# Side-chain replacements in a nanobody against a Chitinophaga flava hydroxylase

The target is a hydroxylase from Chitinophaga flava, possibly a single domain of it.

Target sequence: MLVNALDKVIDPELNISIIDLGLVYDLRVDVRAKRIDVDMTLSSPACPMAAMLTGHVKIAANGALPGFDTTVHLVWEPKWNADHISEAGRSILGW

Starting nanobody, numbered sequentially along the chain: EVQLVESGGGVVQPGGSLRLSCVASRIDFDISIMAWYRQTPGNQRDWLATILPIGKTNYADSVKGRFTVSRDNAKNTVYLQMNSLRPEDTALYYCRDILSDYWGQGTLVTVSS

In silico complex, binder last:
């Protein structure tokens, strides 16, 4: 449910889902607190799309679990690289 | 170290055209994901266009139809053809290798009568 919702969040620079890019590092759901925590990264700390992507992740997560409060954490370790990209993502890139 | 060197910037009249080049070195260019950005003073960089290793392209709405990104893998070079230029296109233009997160120094484009 939650992963499927996040798979619809598209990186606009690459036109590939953030799941296939391997940008989502962790998903934590606390049902008692009604909280979602998403650990994700970007291709660069200088990426101009940070606010848009984190906002879209928050919207997608809230859509999947209505009434939950979503926090998106930008993390930089491990550094994102090509090894994070899924087989589907690699196929889209032609690798 | 990856090195990206942009060129082709200059002063051009509204409605004019420019072609920017970005030469990459010490990179596996054939698998690279190359992109163009621009920046005006006091603002963050705006993404403009991306070209995938297989040649598929993607553009920001603000430049779609006017700008074309292309690549020449034999020359380790990515290009940005800019047509129908407007004063609001005045900016410092950067190329970037997305996988390595290296950026060029930028080349200045000024669109002015």
């Amino acid at each position: 449910m939650l992963v499927n919702a996040l798979d619809k969040v598209i990186d606009p620079e690459l036109n590939i889902s953030i799941i296939d890019l391997g940008l989502v590092y962790d998903l934590r759901v606390d049902v008692r607190a009604k909280r979602i925590d998403v650990d994700m990264t970007l291709s660069s700390p200088a990426c101009p799309m940070a606010a848009m992507l984190t906002g879209h992740v928050k919207i997608a997560a809230n859509g999947a679990l209505p009434g939950f409060d979503t926090t998106v954490h930008l993390v930089w370790e491990p550094k994102w690289n090509a090894d994070h990209i899924s087989e589907a993502g690699r196929s889209i890139l032609g690798w | 170290e990856v090195q990206l060197v942009e060129s082709g910037g200059g002063v051009v009249q509204p409605g004019g055209s420019l072609r920017l080049s970005c030469v990459a070195s010490r990179i596996d260019f054939d698998i690279s994901i190359m992109a163009w950005y621009r920046q005006t003073p006091g603002n963050q960089r705006d993404w403009l266009a991306t070209i995938l290793p297989i040649g598929k392209t993607n553009y920001a709405d603000s430049v779609k139809g006017r700008f074309t990104v292309s690549r020449d893998n034999a020359k380790n070079t990515v290009y940005l053809q800019m047509n129908s230029l407007r004063p609001e296109d005045t900016a410092l233009y950067y190329c970037r290798d997305i996988l390595s997160d290296y950026w060029g120094q930028g080349t200045l484009v000024t669109v002015s009568s």

All structures and binding changes described here are computed predictions, not laboratory measurements.

## The CDR2 and CDR3 loops

The first design makes the replacement Asn58→Asp in the binder's CDR2, where asparagine hydrogen-bonds to the backbone of target Pro12. Predicted binding is far weaker than for the starting nanobody, which remains the reference. The model cannot place the variant with confidence. Aspartate has no amide with which to donate a hydrogen bond, and its short side chain may hold a negative charge too near the target's acidic Asp11–Glu13 loop.

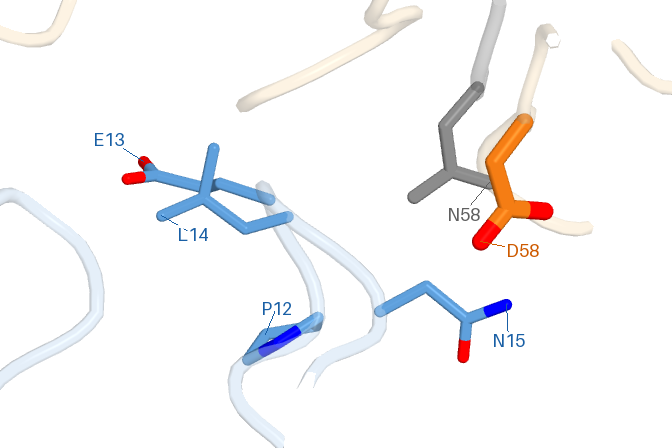
Asn58→Asp beside target Pro12, Glu13, Leu14 and Asn15, with the old side chain in gray, the new one in orange and target residues in blue. Here and below, any dashes link polar atoms that lie close in one sampled model; the description keeps to bonds found in a majority of the models.

Pro53→Thr, also in CDR2, replaces a proline that only grazes target Leu93 and Trp95. It is predicted to destabilize the complex greatly. Threonine makes the same faint contacts, while binder Ile31 leaves Trp95 and binder Arg96 loses its hydrogen bond to the backbone of target Ser43. Proline may matter mainly for the shape it imposes on the loop.

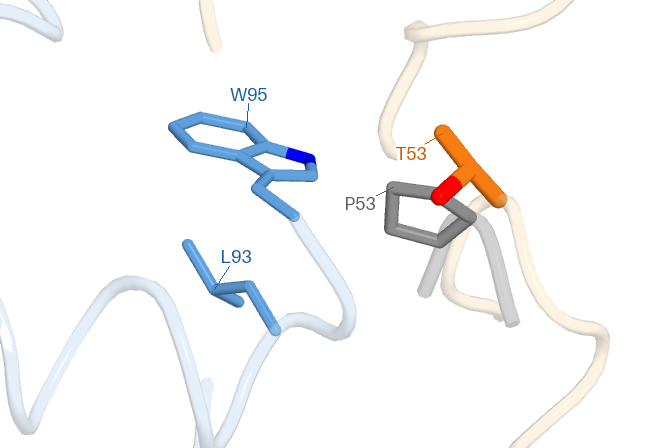
Pro53→Thr beside target Leu93 and Trp95.

In CDR3, Ser100→Asp alters a residue in marginal contact with target Lys79. Applied to this binder, it is predicted to be detrimental. The aspartate forms no salt bridge with the lysine, nor any lasting contact. Binder Ile98 gains packing on target Leu14, but packing against target Trp95, Pro48 and Met49 is lost elsewhere, suggesting a shifted fit.

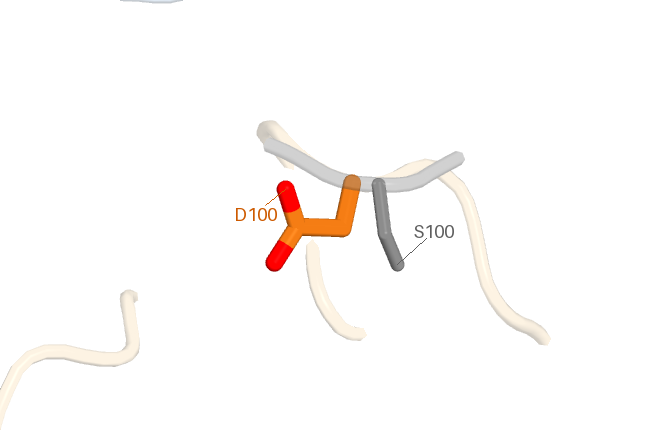
Ser100→Asp, with no target residue near enough to be drawn.

Ile98→Tyr changes a CDR3 residue that lies near target Glu13, Leu14, Ser43 and Trp80 but scarcely engages them. Were the binder to take it on, the expected result would be improved binding, and this design becomes the reference. Tyrosine packs on Glu13 and Leu14 and hydrogen-bonds to Glu13. Binder Trp103 also reaches target Ala46, and the bond from binder Asn58 moves to the Glu13 backbone, although binder Ile33 and Leu99 lose some packing. A larger ring with a polar tip probably fills space that isoleucine leaves unused.

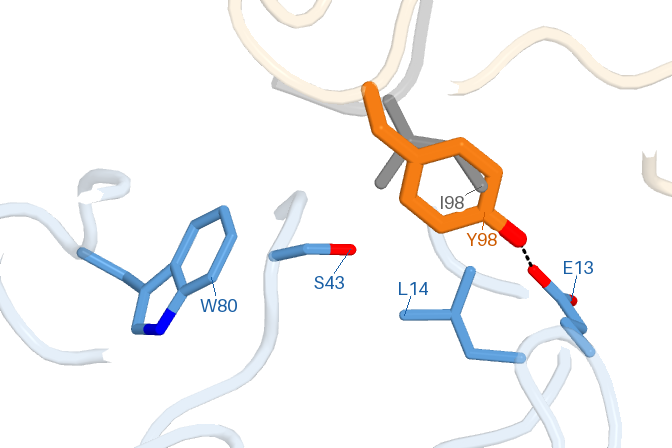
Ile98→Tyr among target Glu13, Leu14, Ser43 and Trp80.

With Tyr98 carried forward, Arg96→Ser removes a CDR3 side chain that forms a salt bridge with target Glu13 and a hydrogen bond with Ser43. Modelled binding is much weaker. Serine makes no persistent contact, and the binder's framework loses packing on target Pro48 and Met49. Arginine's length and positive charge appear to anchor this region.

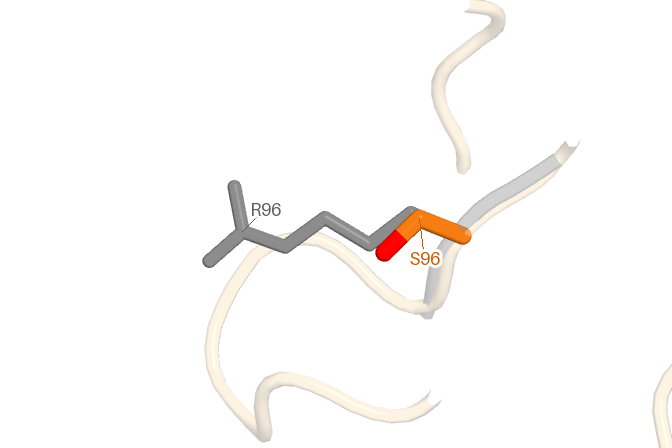
Arg96→Ser, with the old binder laid onto the new pose and no target residue near enough to be drawn.

## Contacts at target Trp95, Asn15 and Ser44

Leu99→Val shortens a CDR3 side chain that packs on target Trp95. In the prediction, the stability of the complex is essentially unchanged, and the reference keeps leucine. Valine still meets Trp95 and adds target Ala82. Gains elsewhere, including a hydrogen bond from binder Tyr37 to target Ser44, accompany lost packing on Pro48 and Gly94. A smaller branched hydrophobe seems sufficient here.

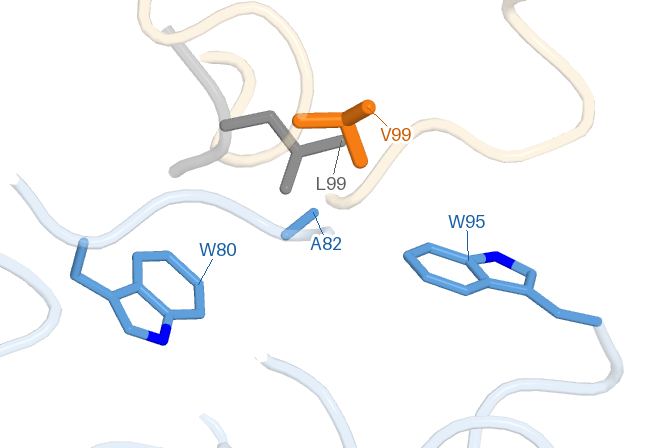
Leu99→Val beside target Trp80, Ala82 and Trp95.

Leu99→Ala cuts the same Trp95 contact residue back to a methyl group. This is predicted to be highly detrimental to binding. Alanine only brushes target Asn81 and Ala82. Binder Ile33 and Pro53 now pack on Trp95, while Ile31 ceases to. Taken with valine, this suggests that position 99 needs enough nonpolar bulk to reach the tryptophan.

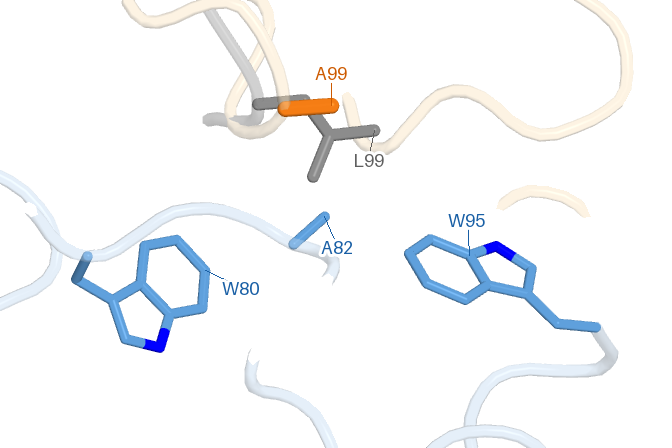
Leu99→Ala beside target Trp80, Ala82 and Trp95.

Asn58→Glu returns to the CDR2 asparagine, which in the current reference bonds to the backbone of target Glu13. Were the binder to adopt it, no appreciable change in binding would be expected, so asparagine stays. Glutamate instead hydrogen-bonds to target Asn15 and packs against it. Negative charge is therefore not excluded here: the extra methylene may let it reach a partner that aspartate cannot, although aspartate was tested before Tyr98 was present.

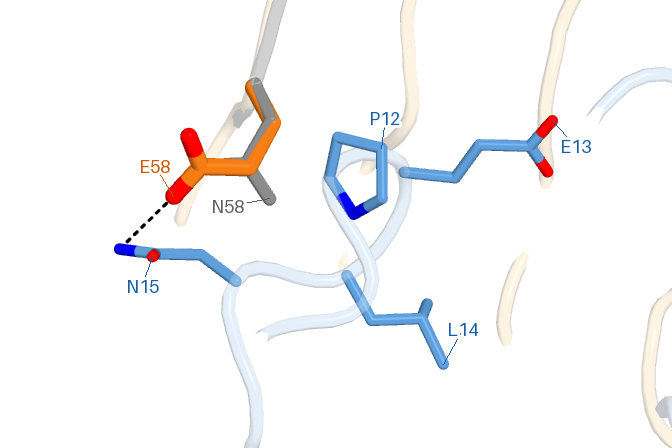
Asn58→Glu beside target Pro12, Glu13, Leu14 and Asn15.

Asp101→Arg reverses the charge of a CDR3 residue that hydrogen-bonds to target Ser44 and packs against it. Binding is predicted to be far weaker. Arginine finds the backbone of target Ser43 but gives up Ser44, and binder Gln44 loses target Pro48. The site likely suits a compact hydrogen-bond acceptor better than a long cation.

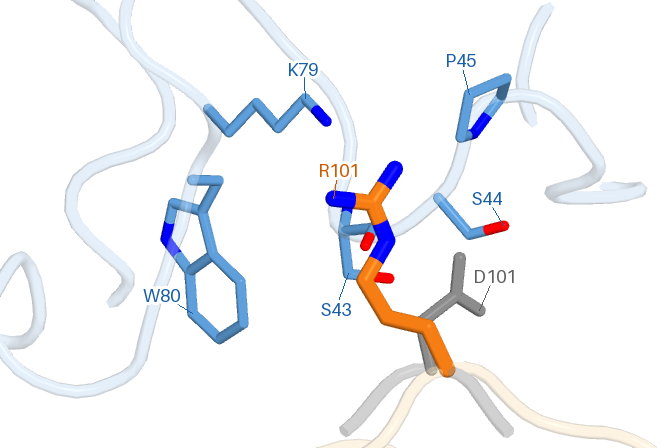
Asp101→Arg near target Ser43, Ser44, Pro45, Lys79 and Trp80.

In CDR1, Ile31→Thr alters a residue that packs on target Trp95 and bonds to it through the binder's backbone. The computed stability of the complex is about the same, and the replacement is not kept. The backbone bond survives while the packing disappears, and binder Tyr98 trades its bond to target Glu13 for bonds to Asp11 and Ser43. Isoleucine's packing thus appears dispensable, or is offset by that rearrangement.

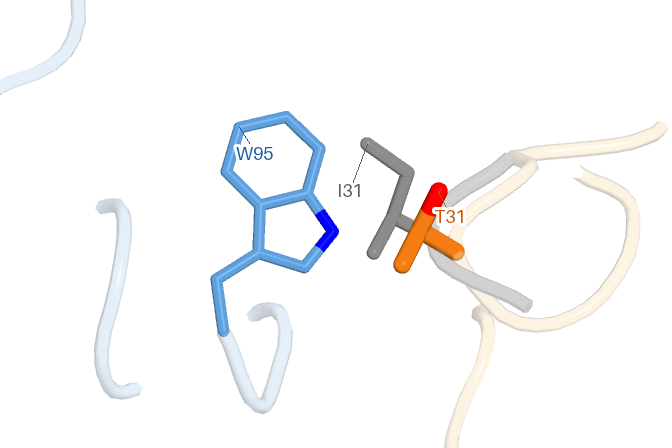
Ile31→Thr beside target Trp95.

## The Glu13 loop and the surfaces around it

Arg96→Glu places an acid where the binder's arginine pairs with target Glu13 and bonds to Ser43. It is predicted to be severely detrimental. Glutamate holds no stable contact, and binder Tyr37 loses its packing on Glu13, while Tyr98 bonds to Ser43 instead of Glu13. As with serine, the missing salt bridge is the likely cause, here perhaps compounded by repulsion.

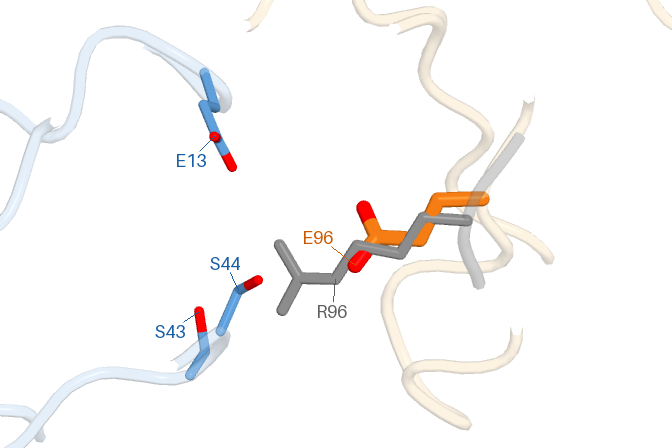
Arg96→Glu near target Glu13, Ser43 and Ser44.

Pro53→Val puts a branched hydrophobe in place of the CDR2 proline that skims target Leu93 and Trp95. The expected result is a loss of binding. Valine touches these residues just as lightly, and binder Ile33 even gains packing on Trp95, so the contacts do not explain the loss. With both valine and threonine disfavored, proline's restraint of the backbone remains a plausible reason.

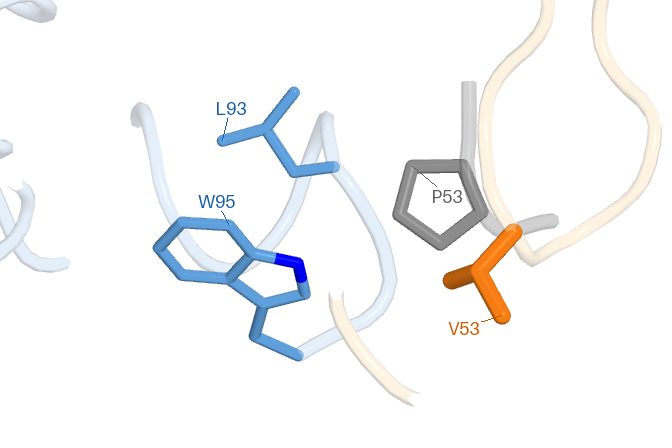
Pro53→Val beside target Leu93 and Trp95.

Thr50→Asp changes a CDR2 residue that packs on target Glu13 and hydrogen-bonds to its backbone. Predicted binding is much weaker. No reliable pose emerges, so the new contacts are unknown. Exchanging a hydroxyl for a carboxylate plausibly removes a hydrogen-bond donor and brings like charges together.

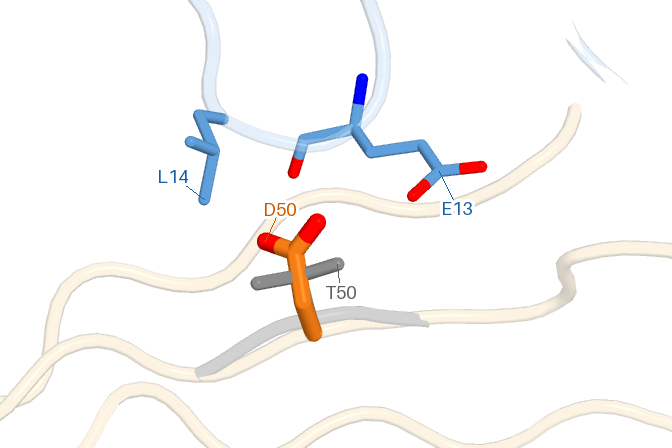
Thr50→Asp near target Glu13 and Leu14, with the variant laid onto the earlier design's pose.

Asp101→Gly removes the binder side chain that bonds to and rests against target Ser44. The complex is destabilized in the model, though less than with arginine. Glycine hardly reaches Ser44, binder Gln44 again loses target Pro48, and binder Asn58 and Tyr98 switch hydrogen-bond partners. Both replacements give up the Ser44 bond, which supports a specific role for aspartate.

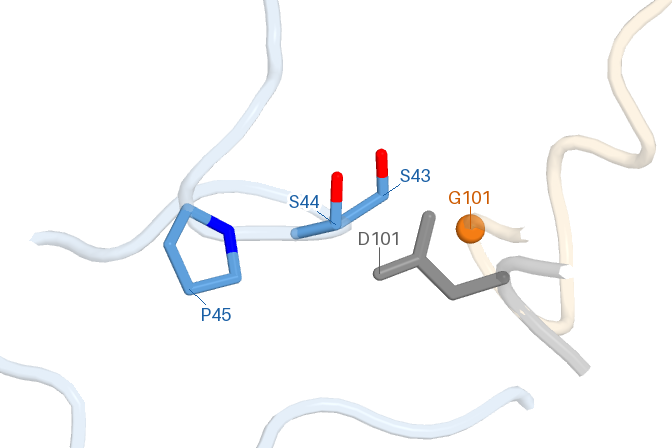
Asp101→Gly near target Ser43, Ser44 and Pro45.

Thr50→Pro again replaces the binder threonine that holds target Glu13 by packing and a hydrogen bond. It is predicted to be strongly detrimental. Proline packs on target Leu14 instead, and binder Asn58 slips from the Glu13 backbone to that of Pro12. Like aspartate, proline lacks the hydroxyl that probably secures Glu13, and it may also distort the binder's strand.

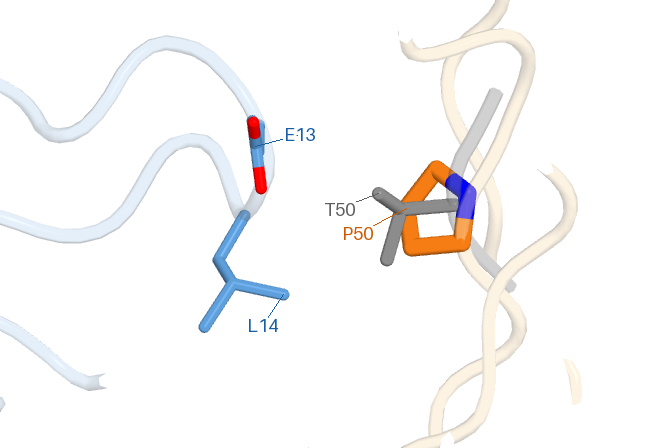
Thr50→Pro beside target Glu13 and Leu14.

Asn58→Gly deletes the binder side chain that bonds to the backbone of target Glu13. Were the binder to take this on, a loss of binding would be expected. Glycine keeps no regular contact, and binder Tyr98 stops packing on Glu13. Across its variants, position 58 seems to need a polar side chain able to reach a hydrogen-bond partner on this target loop.

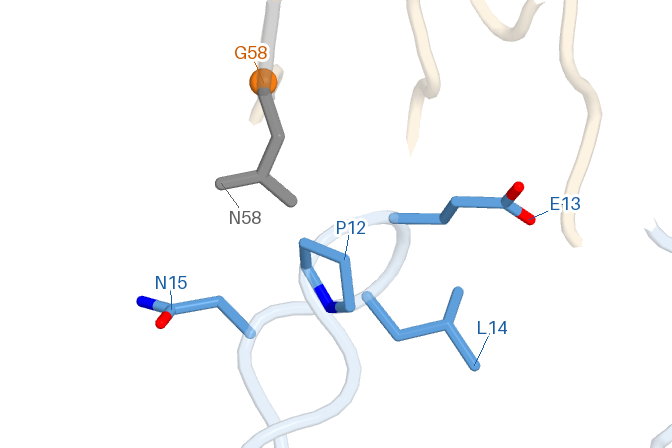
Asn58→Gly beside target Pro12, Glu13, Leu14 and Asn15.

## The target's C-terminal segment

Ile31→Arg introduces a long, charged side chain where the binder's isoleucine packs on target Trp95 and makes a backbone hydrogen bond to it. Predicted binding is stronger, and this design becomes the reference. Arginine keeps both interactions, despite lying close to the like charge of target Arg90. Binder Ile33 regains target Leu14, and Tyr98 moves from Glu13 to bond with Asp11 and pack on Trp80, while binder Trp103 leaves Ala46. Unlike threonine, arginine retains packing on Trp95 as Tyr98 rearranges, which may contribute, but the contacts do not fully explain the gain.

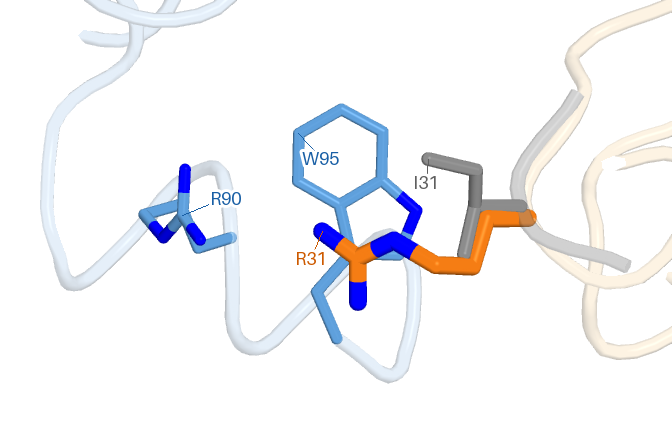
Ile31→Arg beside target Arg90 and Trp95.

With Arg31 and Tyr98 in place, Ile54→Lys changes a CDR2 residue in slight contact with target Ile92, Leu93 and Gly94. The complex is predicted to be about as stable as before, and isoleucine is retained. Lysine packs on Gly94, and no other contact changes. The position probably lies at the rim, where a charged tip can stay in solvent.

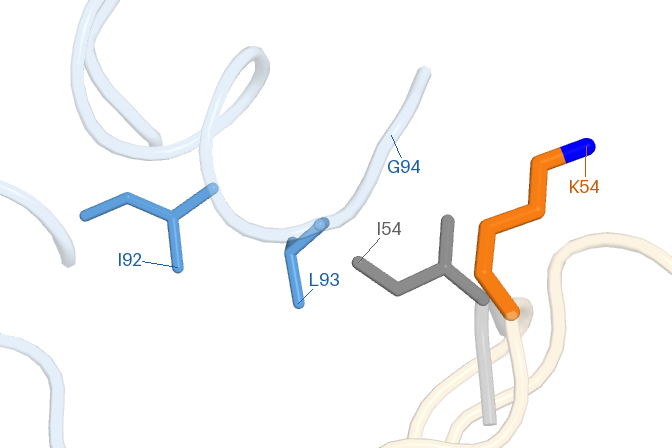
Ile54→Lys beside target Ile92, Leu93 and Gly94.

## What the target wants from a binder

The best design overall carries Ile31→Arg + Ile98→Tyr. It is predicted to bind far better than the starting nanobody, and its interface is modelled with confidence.

Final sequence: EVQLVESGGGVVQPGGSLRLSCVASRIDFDRSIMAWYRQTPGNQRDWLATILPIGKTNYADSVKGRFTVSRDNAKNTVYLQMNSLRPEDTALYYCRDYLSDYWGQGTLVTVSS

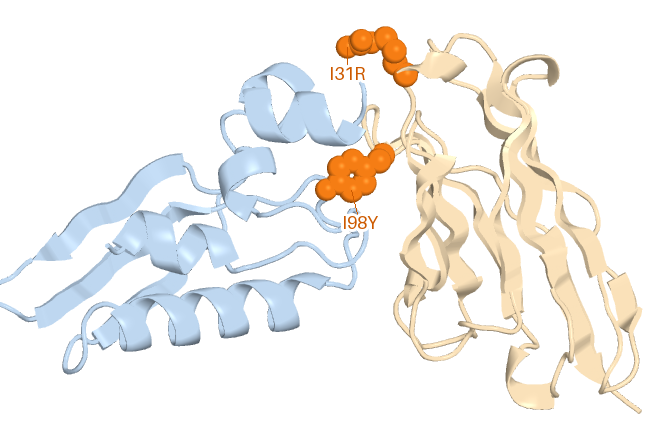
The final complex, with the target in pale blue, the binder in pale orange and the side chains that differ from the start as orange spheres.

The predictions favor a binder organized around target Glu13. Binder position 96 calls for arginine to pair with its charge, and position 50 for threonine to bond to its backbone. Position 58 suits asparagine, or glutamate reaching target Asn15. Framework residues Tyr37, Gln44 and Trp47, which were not varied, together cover target Pro12, Glu13, Pro48 and Met49. Nearby, tyrosine is favored at binder position 98, where it finally packs on target Leu14, Ser43 and Trp80 and bonds to Asp11 and Ser43, and aspartate at 101 holds target Ser44.

Target Trp95 provides a second focus. The predictions favor leucine or valine at binder position 99 and arginine at 31, with the backbone bond to Trp95 preserved. Proline is preferred at 53 despite its slight contacts, whereas 54 tolerates isoleucine or lysine.

The predictions argue against acids at binder positions 50 and 96, aspartate at 58 or 100, proline at 50, and arginine at 101. They also disfavor trimming positions 58, 96, 99 or 101 to very small side chains, which lose hold of their partners on the target.